Our target is hydroxymyristoyl-ACP dehydratase from Gammaproteobacteria.

Its sequence: MQTLIQSTIRHIGAGHPSLPGHFPGHPVVPGVVILDQVAAVAHAHGLGPVEALPQVKFLAPLGPETAFRVEIDPPGHGGRQAFRVLAADGEAPVTFCAGQLITTHDTADA

Our starting nanobody, numbered sequentially along the chain: DVQLQESGGGLVQAGGSLRLSCAASGSISRFFILGWWRQAPGKEREFVARILGSGSIYLADSVKGRFTISIDSAENTLALQMNRLKPEDTAVYYCFASFTERYWGQGTQVTVSS

Co-folded model of the target and the binder:
């Protein structure tokens, strides 16, 4: 039985190397860094490597030091898993990013 | 349309090195996922290494410390440096690029003799 994956609270530090190129004076976490977090959470919870992101929507800008969680649903039909990047508890109820991912399943099954 | 072409495969003695290269017809910077998979005879295709658009790198445990993945933005190529090769690394190696859709190269044979 698969359950919802929910990460611990995460943030992108103000010193993150991606921030100086995005945007001087108005730092916003680049979308690819947000998707990095989704891929890292998938890996940390035993999913295989992310192979594709069939759907991605960036719904609100994510700032440095802003607390968030990543949630990944169990696989639906076709093996796609919905994901979302949400403001953490105690923050305004914001969804920063949502979409679907596909992972490589472990091939060592016996 | 995206086309991926691998090069650099061949026959090498165990303990040797090879460098694989993958050229893309369009800019590789538009993909979130760039990587290498391999398939040995009679086995399913398996993950080797990937680099994300952010620069984040993940390697399969079986190749950590031996393989390095990199991007040459000026040449628009993805590379896999393979050191201390073992016979179990023998496979067809596929370049992989993805974001919403998955694109595969045609494969290059790597054969590691003992």
């Amino acid at each position: 039985m698969q359950t919802l994956i929910q990460s611990t609270i995460r943030h992108i530090g103000a010193g993150h190397p991606s921030l100086p190129g995005h945007f001087p004076g108005h730092p916003v976490v680049p979308g690819v860094v947000i998707l990095d977090q989704v891929a890292a959470v998938a890996h940390a919870h035993g999913l295989g490597p992310v192979e594709a992101l069939p759907q991605v929507k960036f719904l609100a800008p994510l700032g440095p030091e802003t607390a968030f969680r990543v949630e990944i649903d169990p696989p639906g039909h076709g093996g796609r898993q919905a994901f979302r990047v949400l403001a953490a508890d105690g923050e305004a109820p914001v969804t920063f990013c949502a979409g679907q991912l596909i992972t490589t399943h472990d091939t060592a099954d016996a | 349309d995206v086309q991926l072409q691998e090069s650099g495969g061949g026959l090498v003695q165990a303990g040797g090195s090879l460098r694989l290269s993958c050229a893309a017809s369009g800019s590789i910077s538009r993909f979130f996922i760039l990587g290498w998979w391999r398939q040995a005879p009679g086995k399913e295709r398996e993950f080797v290494a990937r680099i994300l658009g952010s620069g984040s790198i993940y390697l399969a445990d079986s190749v950590k410390g031996r393989f390095t993945i990199s991007i040459d933005s000026a040449e628009n190529t993805l590379a896999l440096q393979m050191n201390r090769l073992k016979p179990e690394d023998t496979a067809v190696y596929y370049c992989f690029a993805s974001f919403t859709e998955r694109y595969w190269g045609q494969g290059t044979q790597v054969t590691v003799s003992s």

Every structure and binding outcome here is a computed prediction, not a measurement.

## Design 1: F to R at position 32

The short version for F to R at position 32: likely much worse binding. In CDR1, the original ring nestles against target V32, L35 and L53. With arginine, no reliable binding arrangement emerges, plausibly because a charge is ill suited to this oily patch. We keep the starting design.

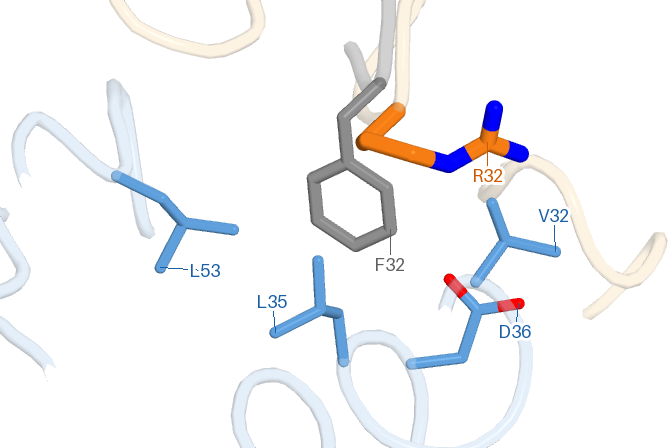
F to R at position 32, with the old side chain gray, the new one orange, and target V32, L35, D36 and L53 blue. Only one of the repeated predictions is pictured each time, with dashes for its possible hydrogen bonds; the description keeps to bonds found in a majority of the models.

## Design 2: G to A at position 53

Owing to G to A at position 53, the complex is predicted to strengthen. This CDR2 glycine has no consistent partner, whereas alanine reaches target V32. Its methyl group probably fills a small hydrophobic gap. This becomes the current lead.

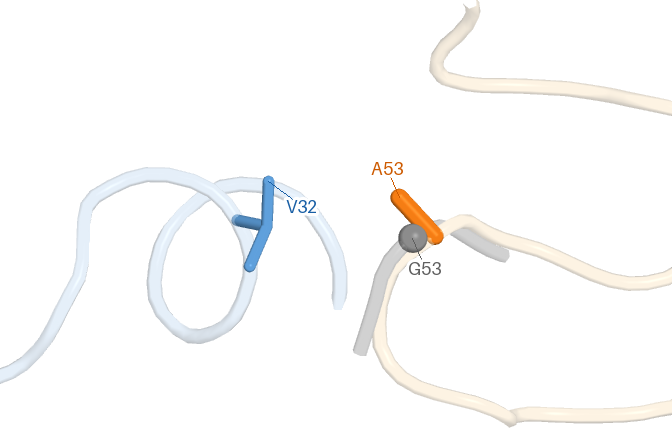
G to A at position 53, beside target V32.

## Design 3: F to M at position 99

Relative to the current lead, F to M at position 99 weakens the predicted association. This CDR3 residue keeps its backbone hydrogen bond to target L53 but loses its packing against L35 and L53. A flexible chain seems a poor substitute for the broad ring.

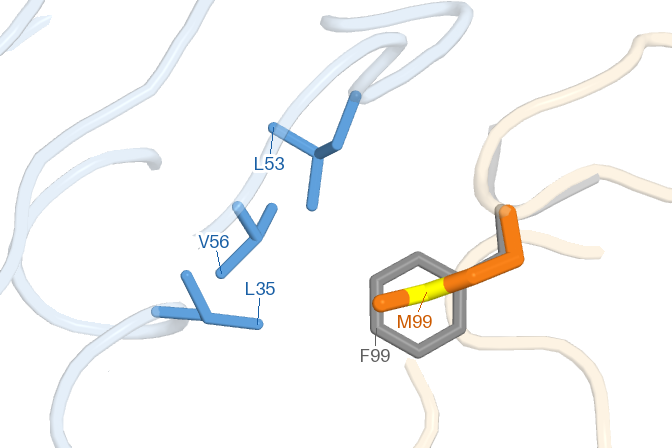
F to M at position 99, with target L35, L53 and V56.

## Design 4: S to T at position 54

Here S to T at position 54 raises predicted binding. In CDR2, threonine preserves serine's contact and hydrogen bond with target D36 while also touching V32. The likely benefit is a hydrophobic methyl group added without giving up the hydroxyl. We carry it forward alongside A53.

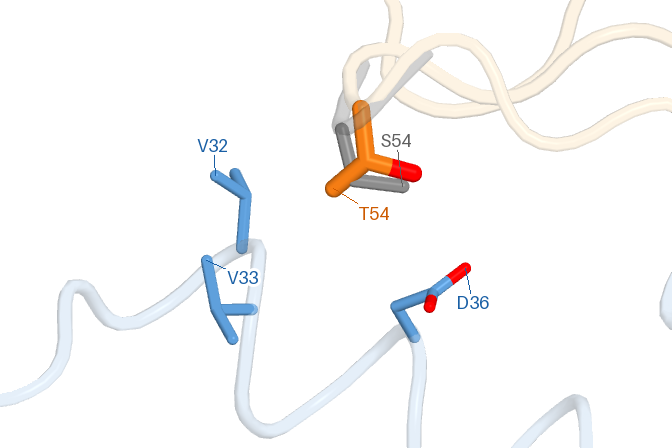
S to T at position 54, with target V32, V33 and D36.

## Design 5: F to M at position 99, revisited

The short version for F to M at position 99, now on the updated lead: likely worse binding. Again the backbone hydrogen bond survives while the packing with target L35 and L53 disappears. F99 stays.

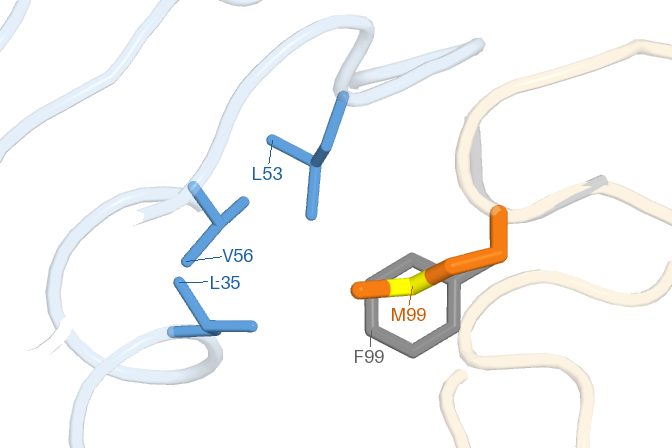
F to M at position 99, near target L35, L53 and V56.

## Design 6: F to V at position 96

With F to V at position 96, the modelled complex weakens. The CDR3 ring rests against target E51, which valine appears too short to reach. Elsewhere, binder R50 picks up target E51, and target A52 trades its contact with binder R102 for one with I33. We keep F96.

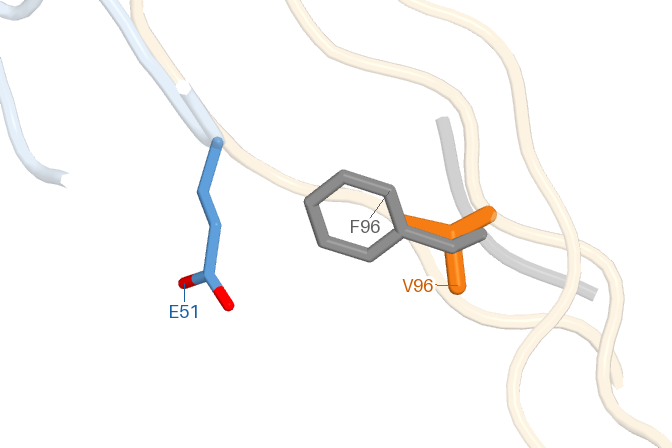
F to V at position 96, beside target E51.

## Design 7: T to Y at position 54

Compared with the current lead, T to Y at position 54 greatly weakens the predicted association. Tyrosine touches target S18, V32 and V33 but gives up threonine's contact and hydrogen bond with D36. Binder F32 and A53 gain contacts with target D36 and V32, respectively, apparently too little to offset the lost bond or added bulk. T54 stays.

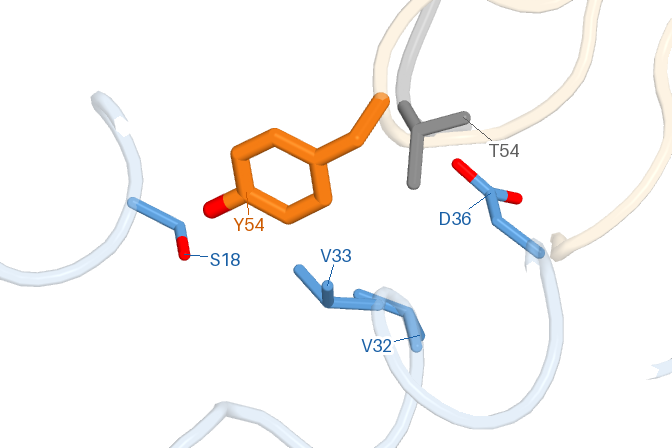
T to Y at position 54, among target S18, V32, V33 and D36.

## Design 8: R to W at position 102

Here R to W at position 102 sharply lowers expected binding. This CDR3 arginine forms a salt bridge with target E51 and lies against A52 and I102. Tryptophan offers bulk without charge, which may be why the nanobody can no longer be placed with confidence. We retain arginine.

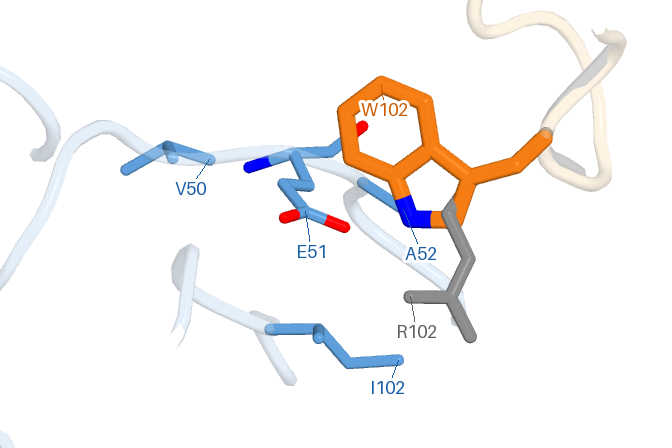
R to W at position 102, overlaid on the earlier design's pose, with target V50, E51, A52 and I102.

## Design 9: F to Y at position 32

The short version for F to Y at position 32: likely no change in binding. The ring still meets target V32, L35 and L53, and tyrosine adds hydrogen bonds to D36 and the backbone of L35 and D36. However, binder L52 loses its contact with D36, and binder S56 its hydrogen bond. Gains and losses may cancel, and we keep F32.

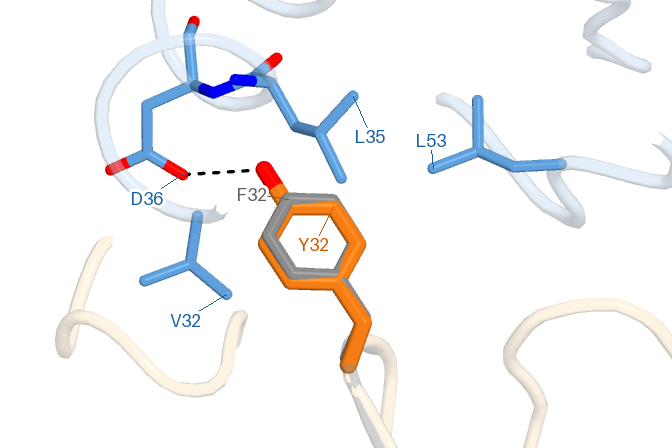
F to Y at position 32, with target V32, L35, D36 and L53.

## Design 10: Y to F at position 58

With Y to F at position 58, the complex is predicted to hold about as before. Either ring at this CDR2 position leans on target H43 and P49, suggesting that the hydroxyl contributes little. The current lead is unchanged.

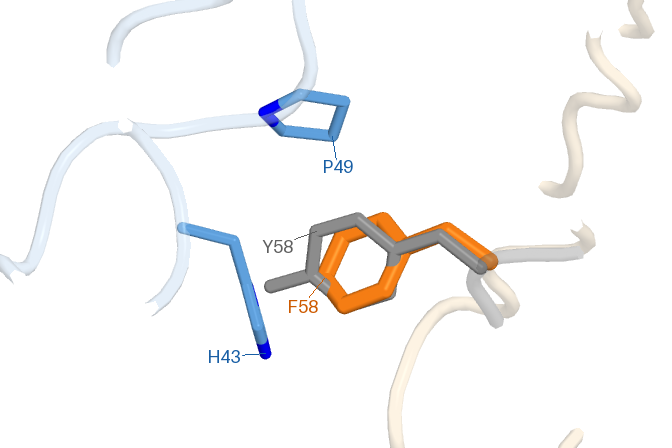
Y to F at position 58, beside target H43 and P49.

## Design 11: F to I at position 99

Relative to the current lead, F to I at position 99 severely weakens the computed association. Like methionine, isoleucine keeps the backbone hydrogen bond but loses the packing with target L35 and L53. Both replacements are hydrophobic, so the ring's shape and reach probably matter. F99 remains.

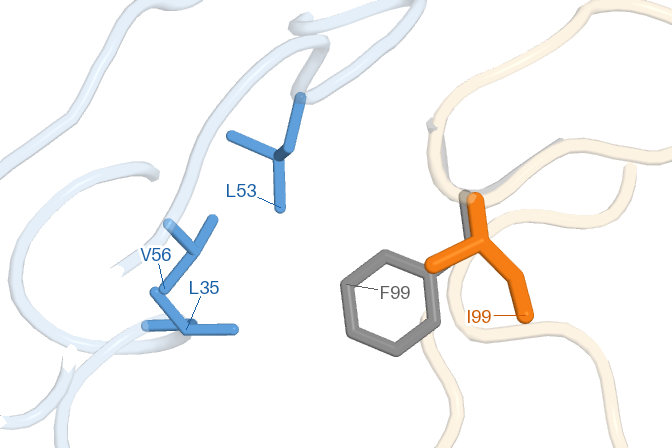
F to I at position 99, with target L35, L53 and V56.

## Design 12: R to S at position 102

Here R to S at position 102 lowers predicted binding steeply, leaving no trustworthy bound structure. Serine has no charge to pair with target E51 and presumably lacks the length to reach A52 and I102. We set it aside.

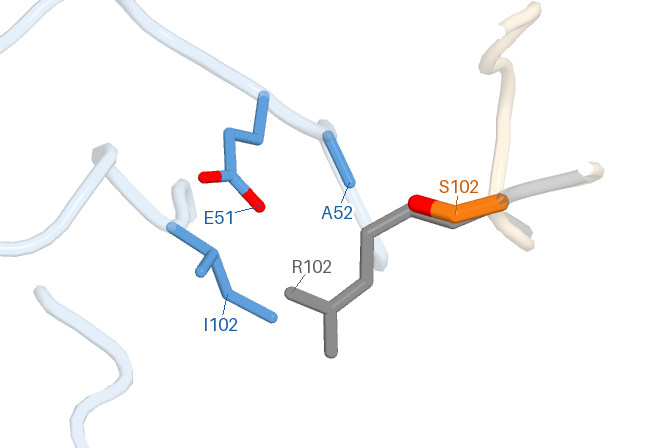
R to S at position 102, overlaid on the earlier design's pose, with target E51, A52 and I102.

## Design 13: Y to W at position 58

The short version for Y to W at position 58: likely much the same binding. The larger ring keeps target H43 and P49 and adds G48, while binder W37 loses touch with target T104. The site seems to accept different aromatics about equally, and Y58 stays.

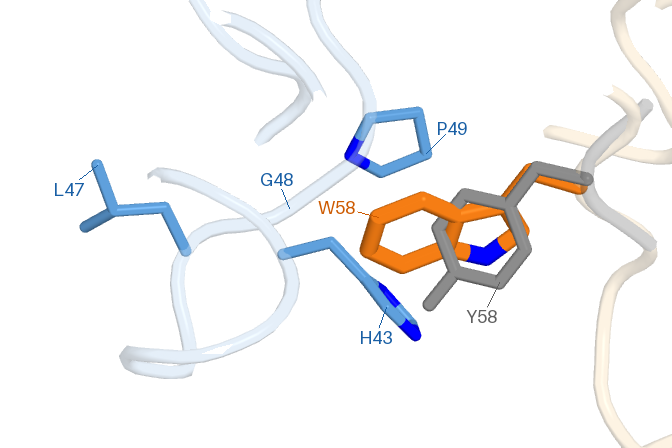
Y to W at position 58, with target H43, L47, G48 and P49.

## Design 14: R to H at position 102

Owing to R to H at position 102, the predicted complex weakens greatly, and its geometry becomes uncertain. Histidine is shorter than arginine and mostly uncharged at neutral pH. As with tryptophan and serine, losing the salt bridge to target E51 is a plausible cause. We keep R102.

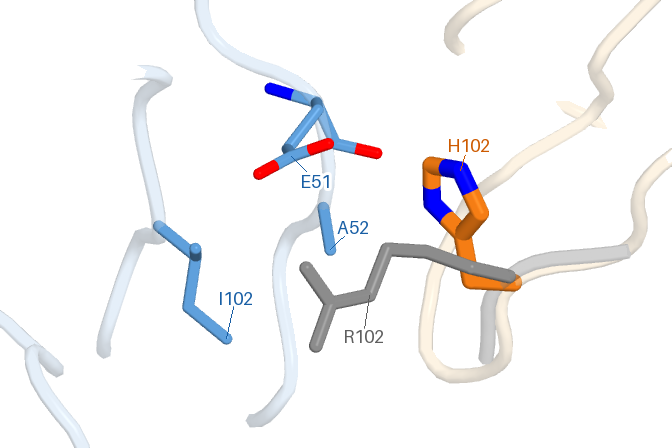
R to H at position 102, near target E51, A52 and I102.

## Design 15: F to Y at position 96

Against the current lead, F to Y at position 96 weakens the modelled association. Tyrosine exchanges packing on target E51 for a hydrogen bond to its backbone. Binder I33 and F47 gain target A52 and T104, respectively, while binder L52 loses target D36. Together with the valine result, this suggests that the ring's fit against E51 matters, and F96 stays.

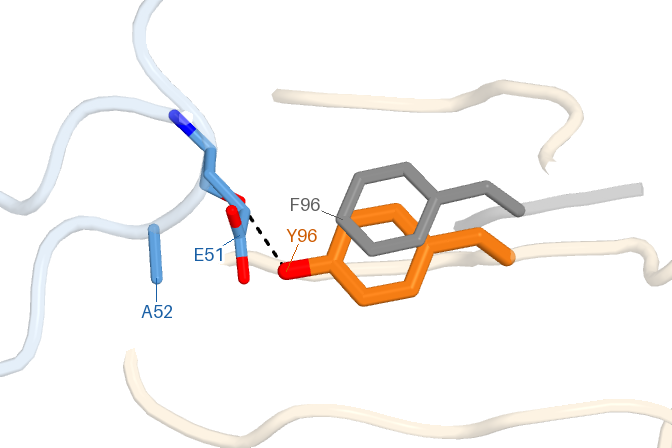
F to Y at position 96, beside target E51 and A52.

## Design 16: R to F at position 50

Here R to F at position 50 raises predicted binding. The CDR2 arginine only grazes target A39, P49 and V50, whereas phenylalanine settles against P49, V50, E51 and T104. Binder F47 also gains target T104, though binder L52 loses target D36. A flat, nonpolar ring seems to fit this surface better, and this design becomes the current lead.

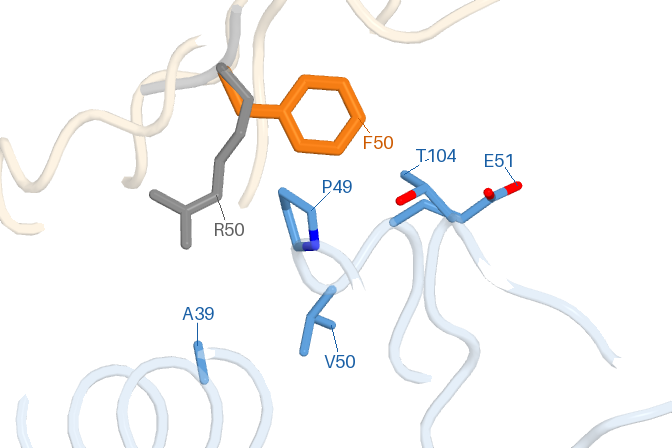
R to F at position 50, with target A39, P49, V50, E51 and T104.

## Design 17: T to L at position 100

The short version for T to L at position 100: likely no change in binding. Both side chains touch target P54 from CDR3, and the larger leucine finds no new partner. We stay with threonine.

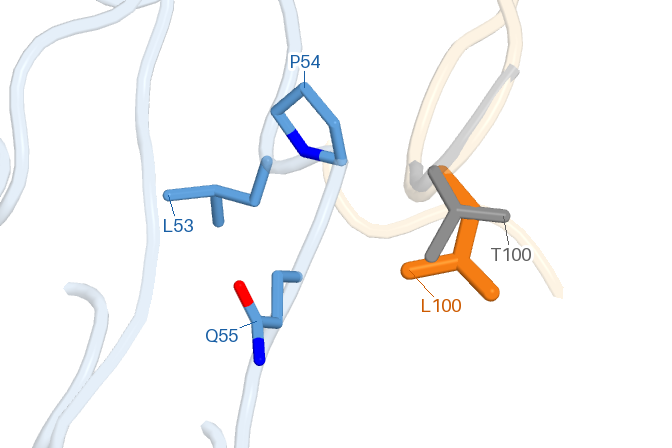
T to L at position 100, near target L53, P54 and Q55.

## Design 18: L to E at position 52

Owing to L to E at position 52, the complex is expected to weaken drastically, with no dependable placement of the nanobody. The CDR2 leucine merely brushes target D36 and A39, so lost packing explains little. More likely, glutamate's negative charge repels D36. We keep leucine.

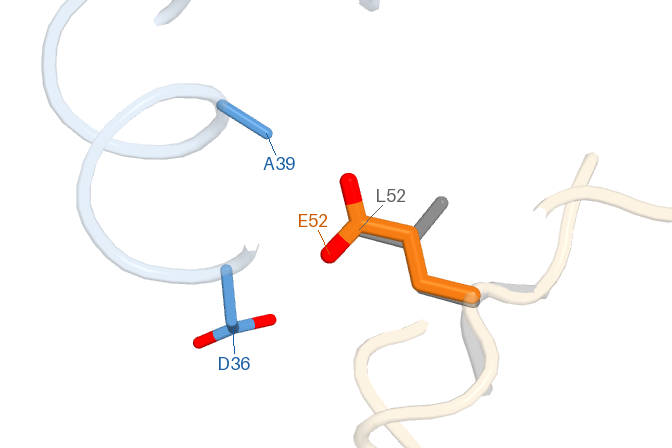
L to E at position 52, overlaid on the earlier design's pose, with target D36 and A39.

## Design 19: I to Y at position 33

Relative to the current lead, I to Y at position 33 greatly weakens the predicted association. In CDR1, isoleucine sits against target V50 and E51, while tyrosine meets V50 and L53. Binder F50 also loses target V50 and E51, and binder F47 loses target T104. The bulky ring probably disturbs its neighbors' fit, and I33 stays.

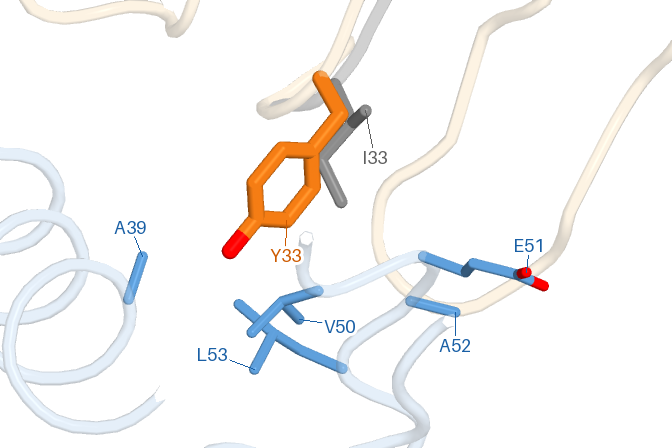
I to Y at position 33, with target A39, V50, E51, A52 and L53.

## What this target wants

Our best design overall is design 16: DVQLQESGGGLVQAGGSLRLSCAASGSISRFFILGWWRQAPGKEREFVAFILATGSIYLADSVKGRFTISIDSAENTLALQMNRLKPEDTAVYYCFASFTERYWGQGTQVTVSS

It combines G to A at position 53, S to T at position 54 and R to F at position 50, and is predicted to bind far better than the start, with a confidently modelled interface.

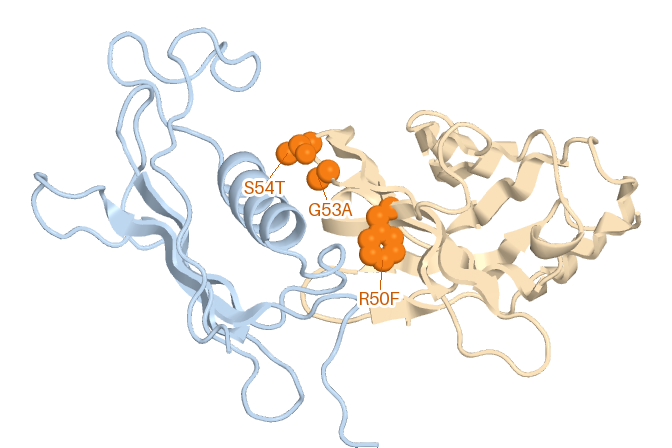
The whole final complex, with the target pale blue, the binder pale orange and side chains that differ from the start as orange spheres.

The predictions favor aromatic rings over the target's hydrophobic patch around L35 and L53: F or Y at binder position 32, and F at 99, whose backbone also bonds to target L53. Around target E51, they favor the long, positive R102, together with F96, a compact I33 and a ring at position 50. Binder S98 and framework residues W37 and F47 also contact this region, though no mutation tests them.

Near target V32 and D36, small additions are favored: alanine at binder position 53 and threonine at 54, which keeps its hydrogen bond. Binder position 58 accepts F, Y or W, and position 100 accepts T or L.

The predictions argue against arginine at binder position 32, an acid at 52, bulky rings at 33 or 54, and replacing F96, F99 or R102. They favor filling out loosely fitting positions while preserving the existing packing, hydrogen bonds and salt bridge.